Fitting a nanobody to a helix-turn-helix protein

The site on this helix-turn-helix protein from Thermosporothrix mixes exposed hydrophobic side chains with charged groups and loop backbone. A binder has to cover the oily parts without leaving polar groups buried and unpaired.

Target sequence: MRTYTADITNRETQPLSRKAVQRSQITHYMKRHRLSIHTVAFVAGVPLMVVWRVQQGEPITKEHAHTIRFAFLCLTGVPYKGIFAVYPEERKGTR

Starting nanobody: EVQLVESGGGLVQPGGSLRLSCAASGRSLSTIDLAWYRQAPGKGRELVAGIDRRGKIIYADSVKGRFTISRDNAKNTLYLQMNSLRPEDTAVYYCAALDIVRSGDDFDEADFYYYWGQGTLVTVSS

Backbone model:
């Protein structure tokens, strides 16, 4: 017999925003591996602000996301399997 | 799919040198990020050195000044030159690769692949 909590679906629990998903995934990963934003920024060779934005689920460049994912692997030996919010790469004429 | 095969490990005296190689197939090394890790008996895997696809290099503090990471894109091979070896460098050395396969408004694991070699043993002992 299966038991579901499907009756608890509201606006907030309907799929978490990408920002909230990333915040959760980053927090879990960094805590599990005892990483500080200072260590990650140093290893990745990116400004501290970039890693702070990652912690907050804020967008970063694709190049920074790539570099940070690599730094995570270098530091821990365990791939970070979560998402990074990135700036859109295609929006010709969009300001 | 990337395959990685390490070689060049062996027994060496303290103060000696070794050069490890990691031969790759399936992708050009010029498009992926690479690293060397090591794992000593009873210890966790730790970073030794990394080189990203743009050429940015990272060294663990414990090997800085003694080890040099490099790659030869024509031979599709990653190298680790290890000089001034110490007993505490004794470990199985692994190469690892991260590859990006697509793009979008965010990146997740489906946009990246992680590949590991089988390892090569380095023993530094008198």
């Amino acid at each position: 017999m299966r038991t579901y909590t499907a009756d608890i679906t509201n606006r907030e629990t309907q799929p978490l925003s990408r920002k909230a998903v990333q915040r959760s995934q980053i927090t879990h990963y960094m805590k599990r591996h005892r990483l500080s934003i200072h260590t990650v920024a140093f290893v990745a060779g990116v400004p501290l602000m970039v890693v702070w934005r990652v912690q907050q689920g804020e967008p970063i460049t694709k190049e920074h996301a790539h570099t940070i994912r690599f730094a995570f692997l270098c530091l821990t030996g365990v791939p970070y399997k979560g998402i990074f919010a990135v700036y859109p790469e295609e929006r010709k004429g969009t300001r | 799919e990337v395959q990685l095969v390490e070689s060049g490990g062996g027994l060496v005296q303290p103060g000696g040198s070794l050069r490890l190689s990691c031969a790759a197939s399936g992708r050009s090394l010029s498009t992926i990020d690479l690293a060397w890790y090591r794992q000593a008996p009873g210890k966790g895997r730790e970073l030794v050195a990394g080189i990203d696809r743009r050429g940015k290099i990272i060294y663990a503090d414990s090997v800085k000044g003694r080890f040099t990471i490099s790659r030869d894109n024509a031979k599709n091979t990653l190298y680790l030159q290890m000089n001034s070896l110490r007993p505490e460098d004794t470990a199985v050395y692994y190469c690892a690769a991260l590859d990006i396969v697509r793009s979008g408004d965010d990146f997740d694991e489906a946009d990246f692949y992680y590949y590991w070699g089988q390892g090569t043993l380095v023993t530094v002992s008198s």

Structures and outcomes alike are computed from models of the interface rather than measured. Numbering runs sequentially along each chain, not by an antibody scheme. Every edit is made to the binder, on the best version so far, called the working design.

1. In CDR3, F107 rests against target K62 and shares a backbone hydrogen bond with target F84. What does F107Y do to binding? It strengthens predicted binding and enters the working design. Tyrosine contacts target R18, I83, F84 and A85 and hydrogen-bonds to the K19 backbone, so its hydroxyl may anchor the ring in a new place.

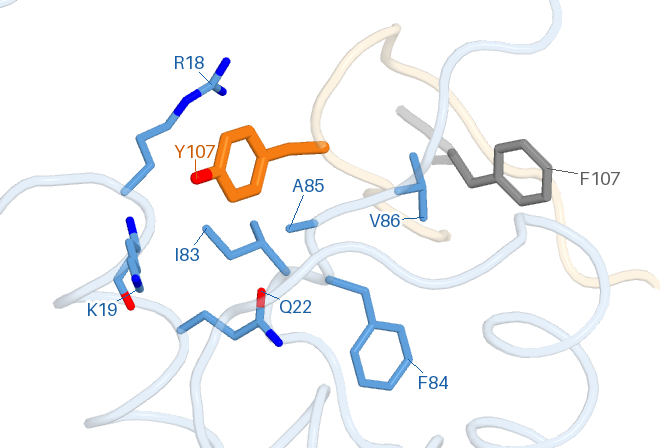
F107Y near target R18, K19 and I83, with the old side chain gray, the new one orange and target residues blue. Throughout, dashed lines are the polar contacts of just the one model drawn; only those that persist from model to model count as bonds in the text.

2. D52 in CDR2 touches target F70, while D106 in CDR3 pairs backbones with target V86. Is D52L with D106E a help, a hindrance, or neither? A large predicted hindrance. The mutant cannot be placed reliably, so contacts offer no explanation.

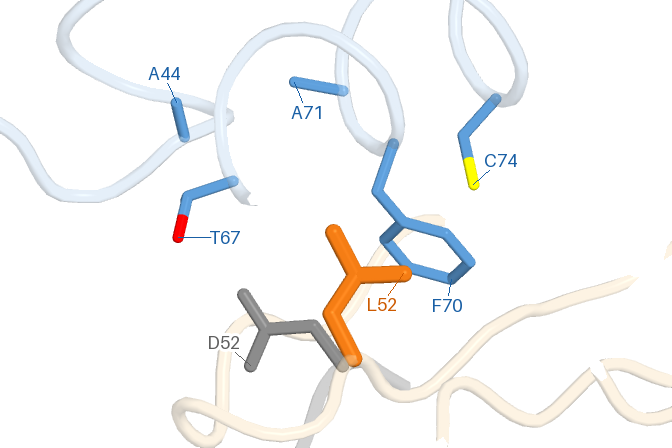
D52L overlaid on the earlier pose, near target T67, F70 and A71.

3. D52 touches target F70, and Y107 lies against target R18 and I83 through A85. Is the D52M, Y107L mutant predicted to bind more strongly? No, it appears weaker. Losing the ring may matter, but the pose is uncertain and neither edit is isolated.

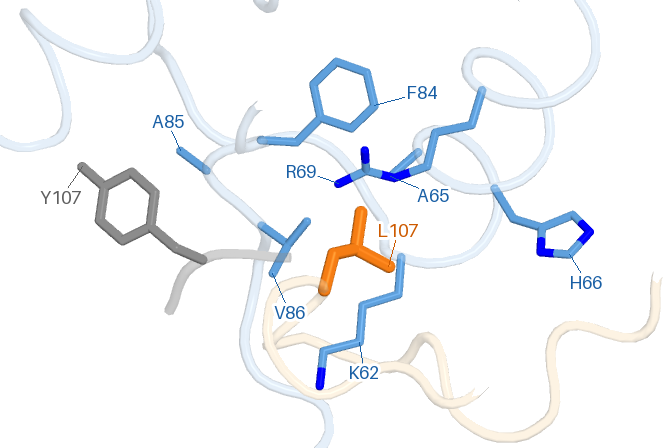
Y107L overlaid on the earlier pose, near target K62, R69 and F84.

4. R54 grazes target E63 and T67, and the G104 backbone hydrogen-bonds to target K62. What do R54A and G104D do to binding? They weaken it in the model. A54 has no steady partner, and although D104 forms a salt bridge with target R18, binder Y107 loses its bond to target K19. The new pairing may disturb the loop.

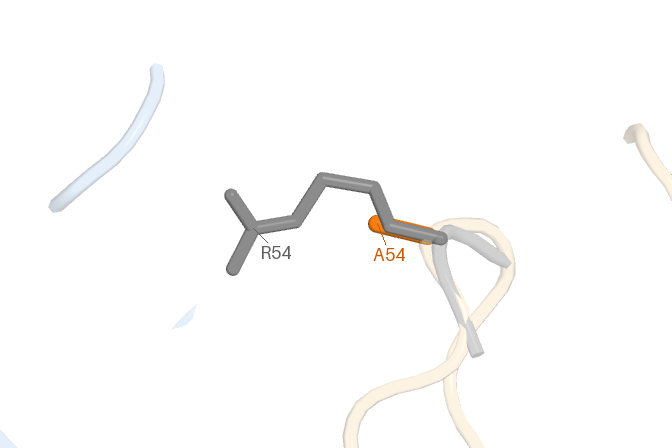
R54A, with no target residue close enough to be drawn.

5. D106 pairs backbones with target V86. Does D106I help, hinder, or do neither? It hinders predicted binding. Isoleucine only brushes target F84 and V86, and binder D108 loses its salt bridge to target R69. A branched, oily side chain may change the loop's shape.

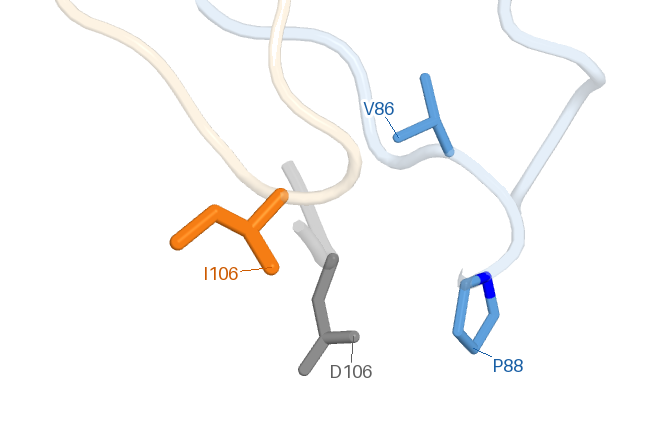
D106I beside target V86 and P88.

6. D105 skims target K62, V86 and P88, while A110 touches target R69. Is the D105L, A110Y mutant expected to bind more strongly? No, more weakly. Neither replacement finds a steady contact, the pose shifts, and hydrogen bonds to target V86 and K19 disappear. The added bulk may not fit.

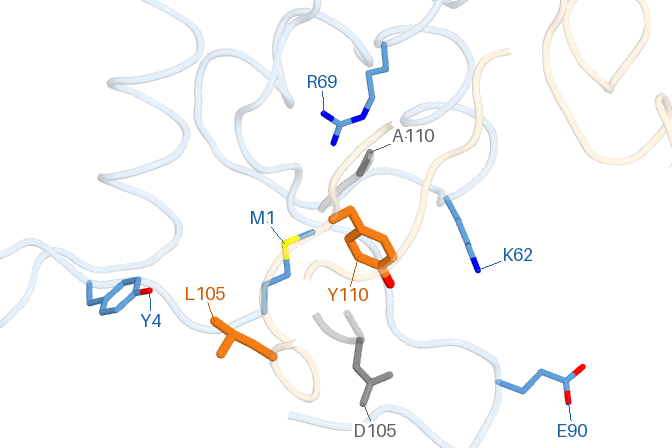
D105L and A110Y, with target residues including K62, R69 and E90.

7. D52 touches target F70, while D108 contacts target A65, F84 and V86 and forms a salt bridge with R69. What do D52F and D108Y do to binding? They strengthen modelled binding, and both are kept. In a shifted pose, F52 meets target V43, A44, T67, F70 and A71, and Y108 takes the patch formerly held by binder Y107. Both rings plausibly bury hydrophobic surface, though their contributions cannot be separated.

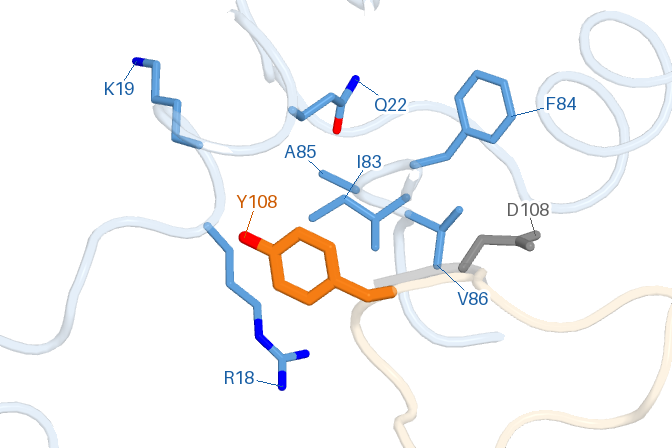
D108Y beside target R18, I83, F84 and A85.

8. I58 contacts target V43 and C74, and I100 contacts target H66. Is I58F with I100L a help, a hindrance, or neither? A severe hindrance, by prediction. F58 keeps the same partners, while L100 hardly reaches target H66. These small differences do not explain so large a drop.

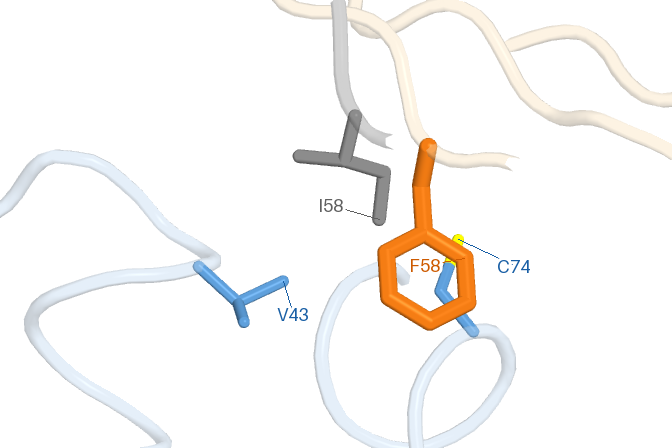
I58F beside target V43 and C74.

9. Y108 covers target R18 and I83 through A85, while E109 forms a salt bridge with target R69 and pairs backbones with F84. Is the Y108S, E109D mutant predicted to bind more strongly? No, it looks weaker. The pose moves, S108 hydrogen-bonds to target R18, and D109 has no steady contact. The shorter side chains may lack the necessary reach.

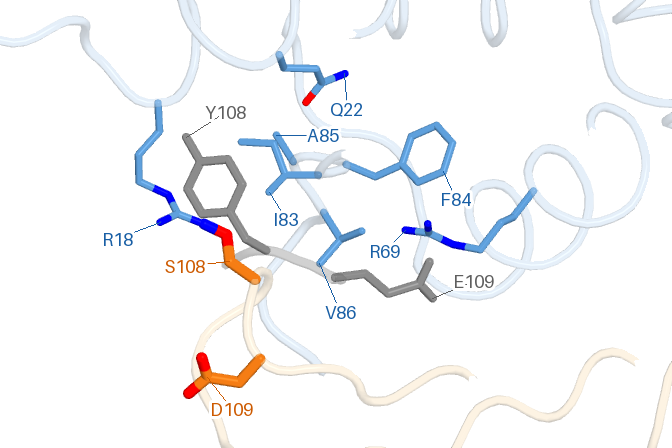
Y108S and E109D near target R18, R69 and F84.

10. Y108 covers target R18 and I83 through A85, and F112 meets target R69, P79 and K81. What do Y108F and F112Y do to binding? They weaken computed binding. F108 loses target F84, while Y112 loses target P79 but bonds to the K81 backbone. The new hydrogen bond apparently does not repay the lost packing.

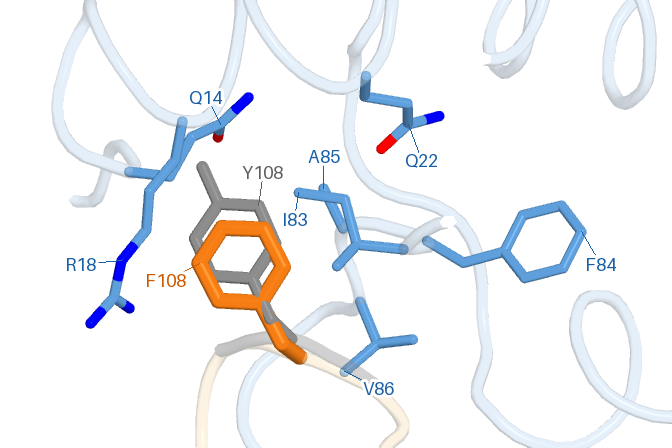
Y108F near target R18, I83, F84 and A85.

11. D33 in CDR1 touches target F70, and F112 meets target R69, P79 and K81. Do D33Q and F112D help, hinder, or do neither? They hinder predicted binding. Q33 adds contact with target H66, but D112 has no lasting partner and the pose shifts. Replacing a packed ring with a small charged group is one possible cause.

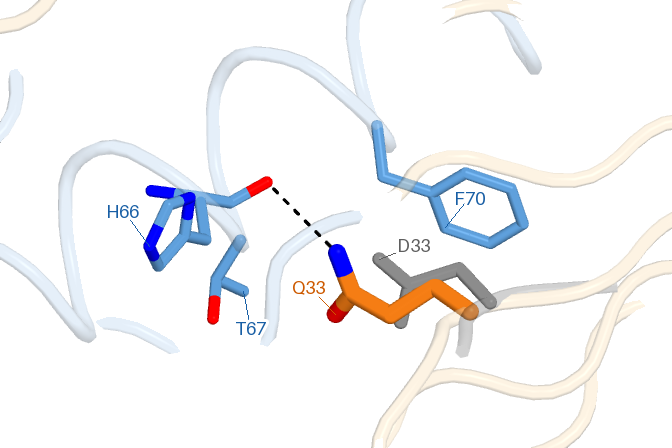
D33Q beside target H66, T67 and F70.

12. D105 forms a salt bridge with target R18. Is the D105K mutant expected to bind more strongly? No, it appears weaker. Lysine finds no steady contact, and binder Y108 loses target F84 and A85. Reversing the charge probably removes an attraction that steadies the loop.

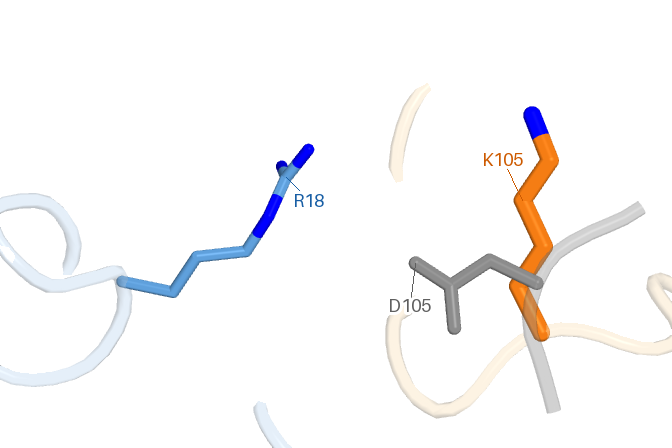
D105K with target R18.

13. I58 contacts target V43 and C74, and Y114 rests on target L73 and P79. What do I58L and Y114R do to binding? They sharply weaken it in the model. R114 keeps both neighbours, but L58 loses target C74 and binder F52 loses target V43. Looser packing and a charge against hydrophobic residues could both contribute.

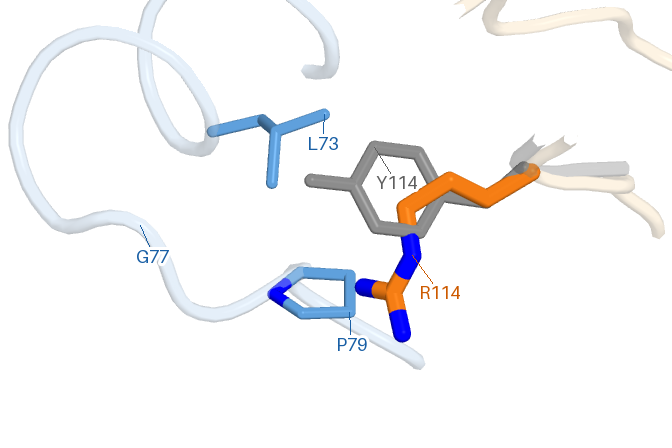
Y114R beside target L73, G77 and P79.

14. L98 lies against target R69 and F70, and F112 against target R69, P79 and K81. Is L98E with F112W a help, a hindrance, or neither? A major predicted hindrance. No dependable pose emerges, so a buried charge or an oversized ring remains conjecture.

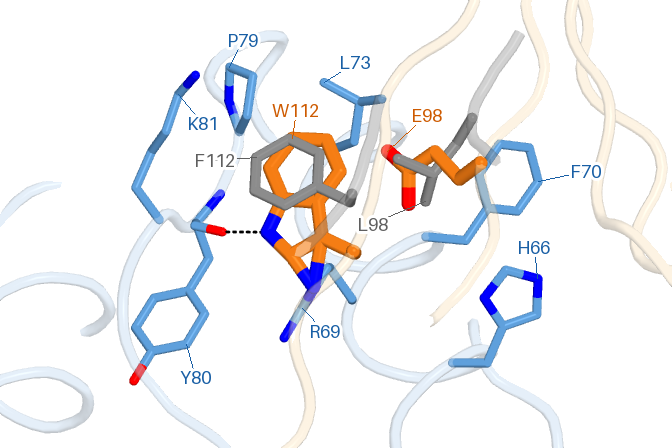
L98E and F112W overlaid on the earlier pose, near target R69, F70 and P79.

15. K56 in CDR2 hydrogen-bonds to the target F42 backbone and runs along V43, A44 and G45. Is the K56R mutant predicted to bind more strongly? Yes, and it becomes the working design. Arginine bonds to the backbones of both target F42 and V43, although packing against V43 is lost. Its several hydrogen-bond donors probably suit the neighbouring carbonyls.

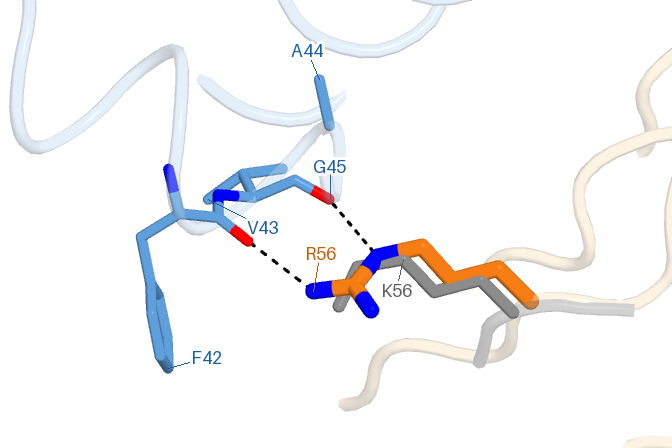
K56R beside target F42, V43, A44 and G45.

16. Y108 covers target R18 and I83 through A85. What does Y108V do to binding? Nothing notable: predicted binding holds steady, and the working design keeps tyrosine. Valine retains target R18 and I83, suggesting that a smaller hydrophobic group can suffice here.

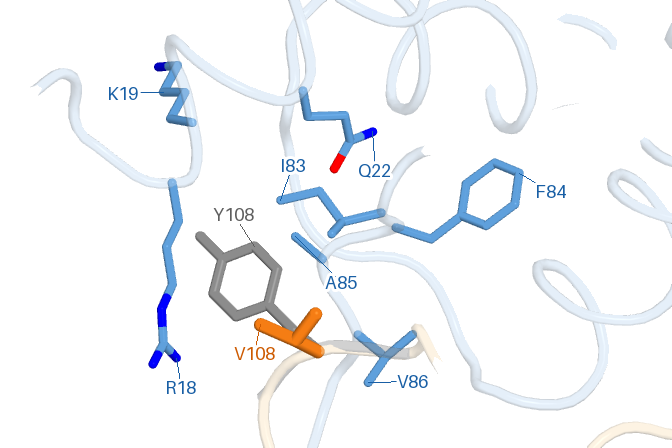
Y108V near target R18, I83, F84 and A85.

17. D33 hydrogen-bonds to target H66 and touches F70, while binder D111 has no steady target contact. Do D33S and D111G help, hinder, or do neither? They help predicted binding, and both are kept. S33 preserves those contacts, G111 makes none, and binder L98 gains target H66. Serine may be easier to bury, or glycine may relax the loop, but the contacts do not settle which.

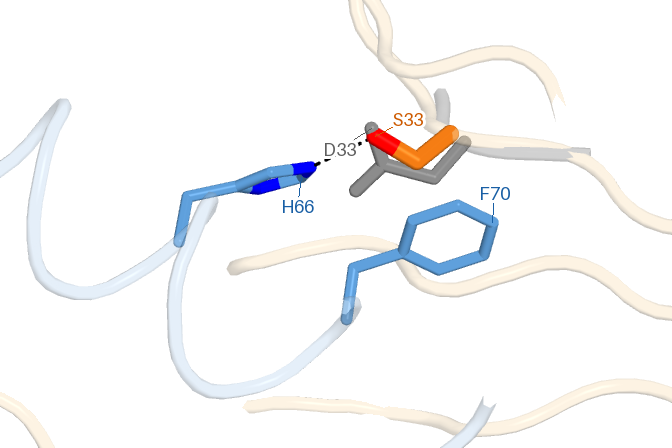
D33S beside target H66 and F70.

The best design carries D33S, D52F, K56R, F107Y, D108Y and D111G, and is predicted to bind far better than the starting nanobody.

Final sequence: EVQLVESGGGLVQPGGSLRLSCAASGRSLSTISLAWYRQAPGKGRELVAGIFRRGRIIYADSVKGRFTISRDNAKNTLYLQMNSLRPEDTAVYYCAALDIVRSGDDYYEAGFYYYWGQGTLVTVSS

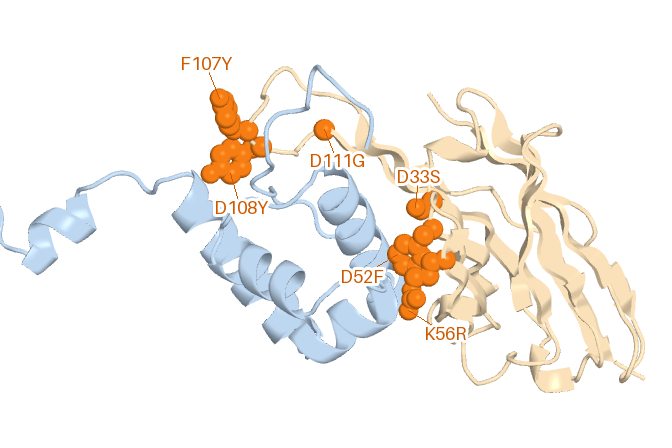
The final complex, with the target pale blue, the binder pale orange and side chains that differ from the start as orange spheres.

The predictions favor hydrophobic cover for the target helix around F70, L73 and C74, supplied by binder F52, I58, L98 and Y114, with F112 against target R69. At binder position 52, only the mutant with phenylalanine improves on aspartate, though every replacement comes with a second edit. Nearby, small polar S33 suits target H66, and R56 offers hydrogen-bond donors to the target backbone at F42 and V43.

Along the target loop from I83 to V86, the models favor backbone pairing through binder Y107 and E109, with tyrosine or valine packing at position 108. They also favor acidic D105 and E109 opposite target R18 and R69, respectively. They argue against reversing the charge at binder position 105 or placing isoleucine at 106. On the less certain evidence of paired edits, they also discourage reshaping binder I58 or putting charges at positions 98, 112 and 114.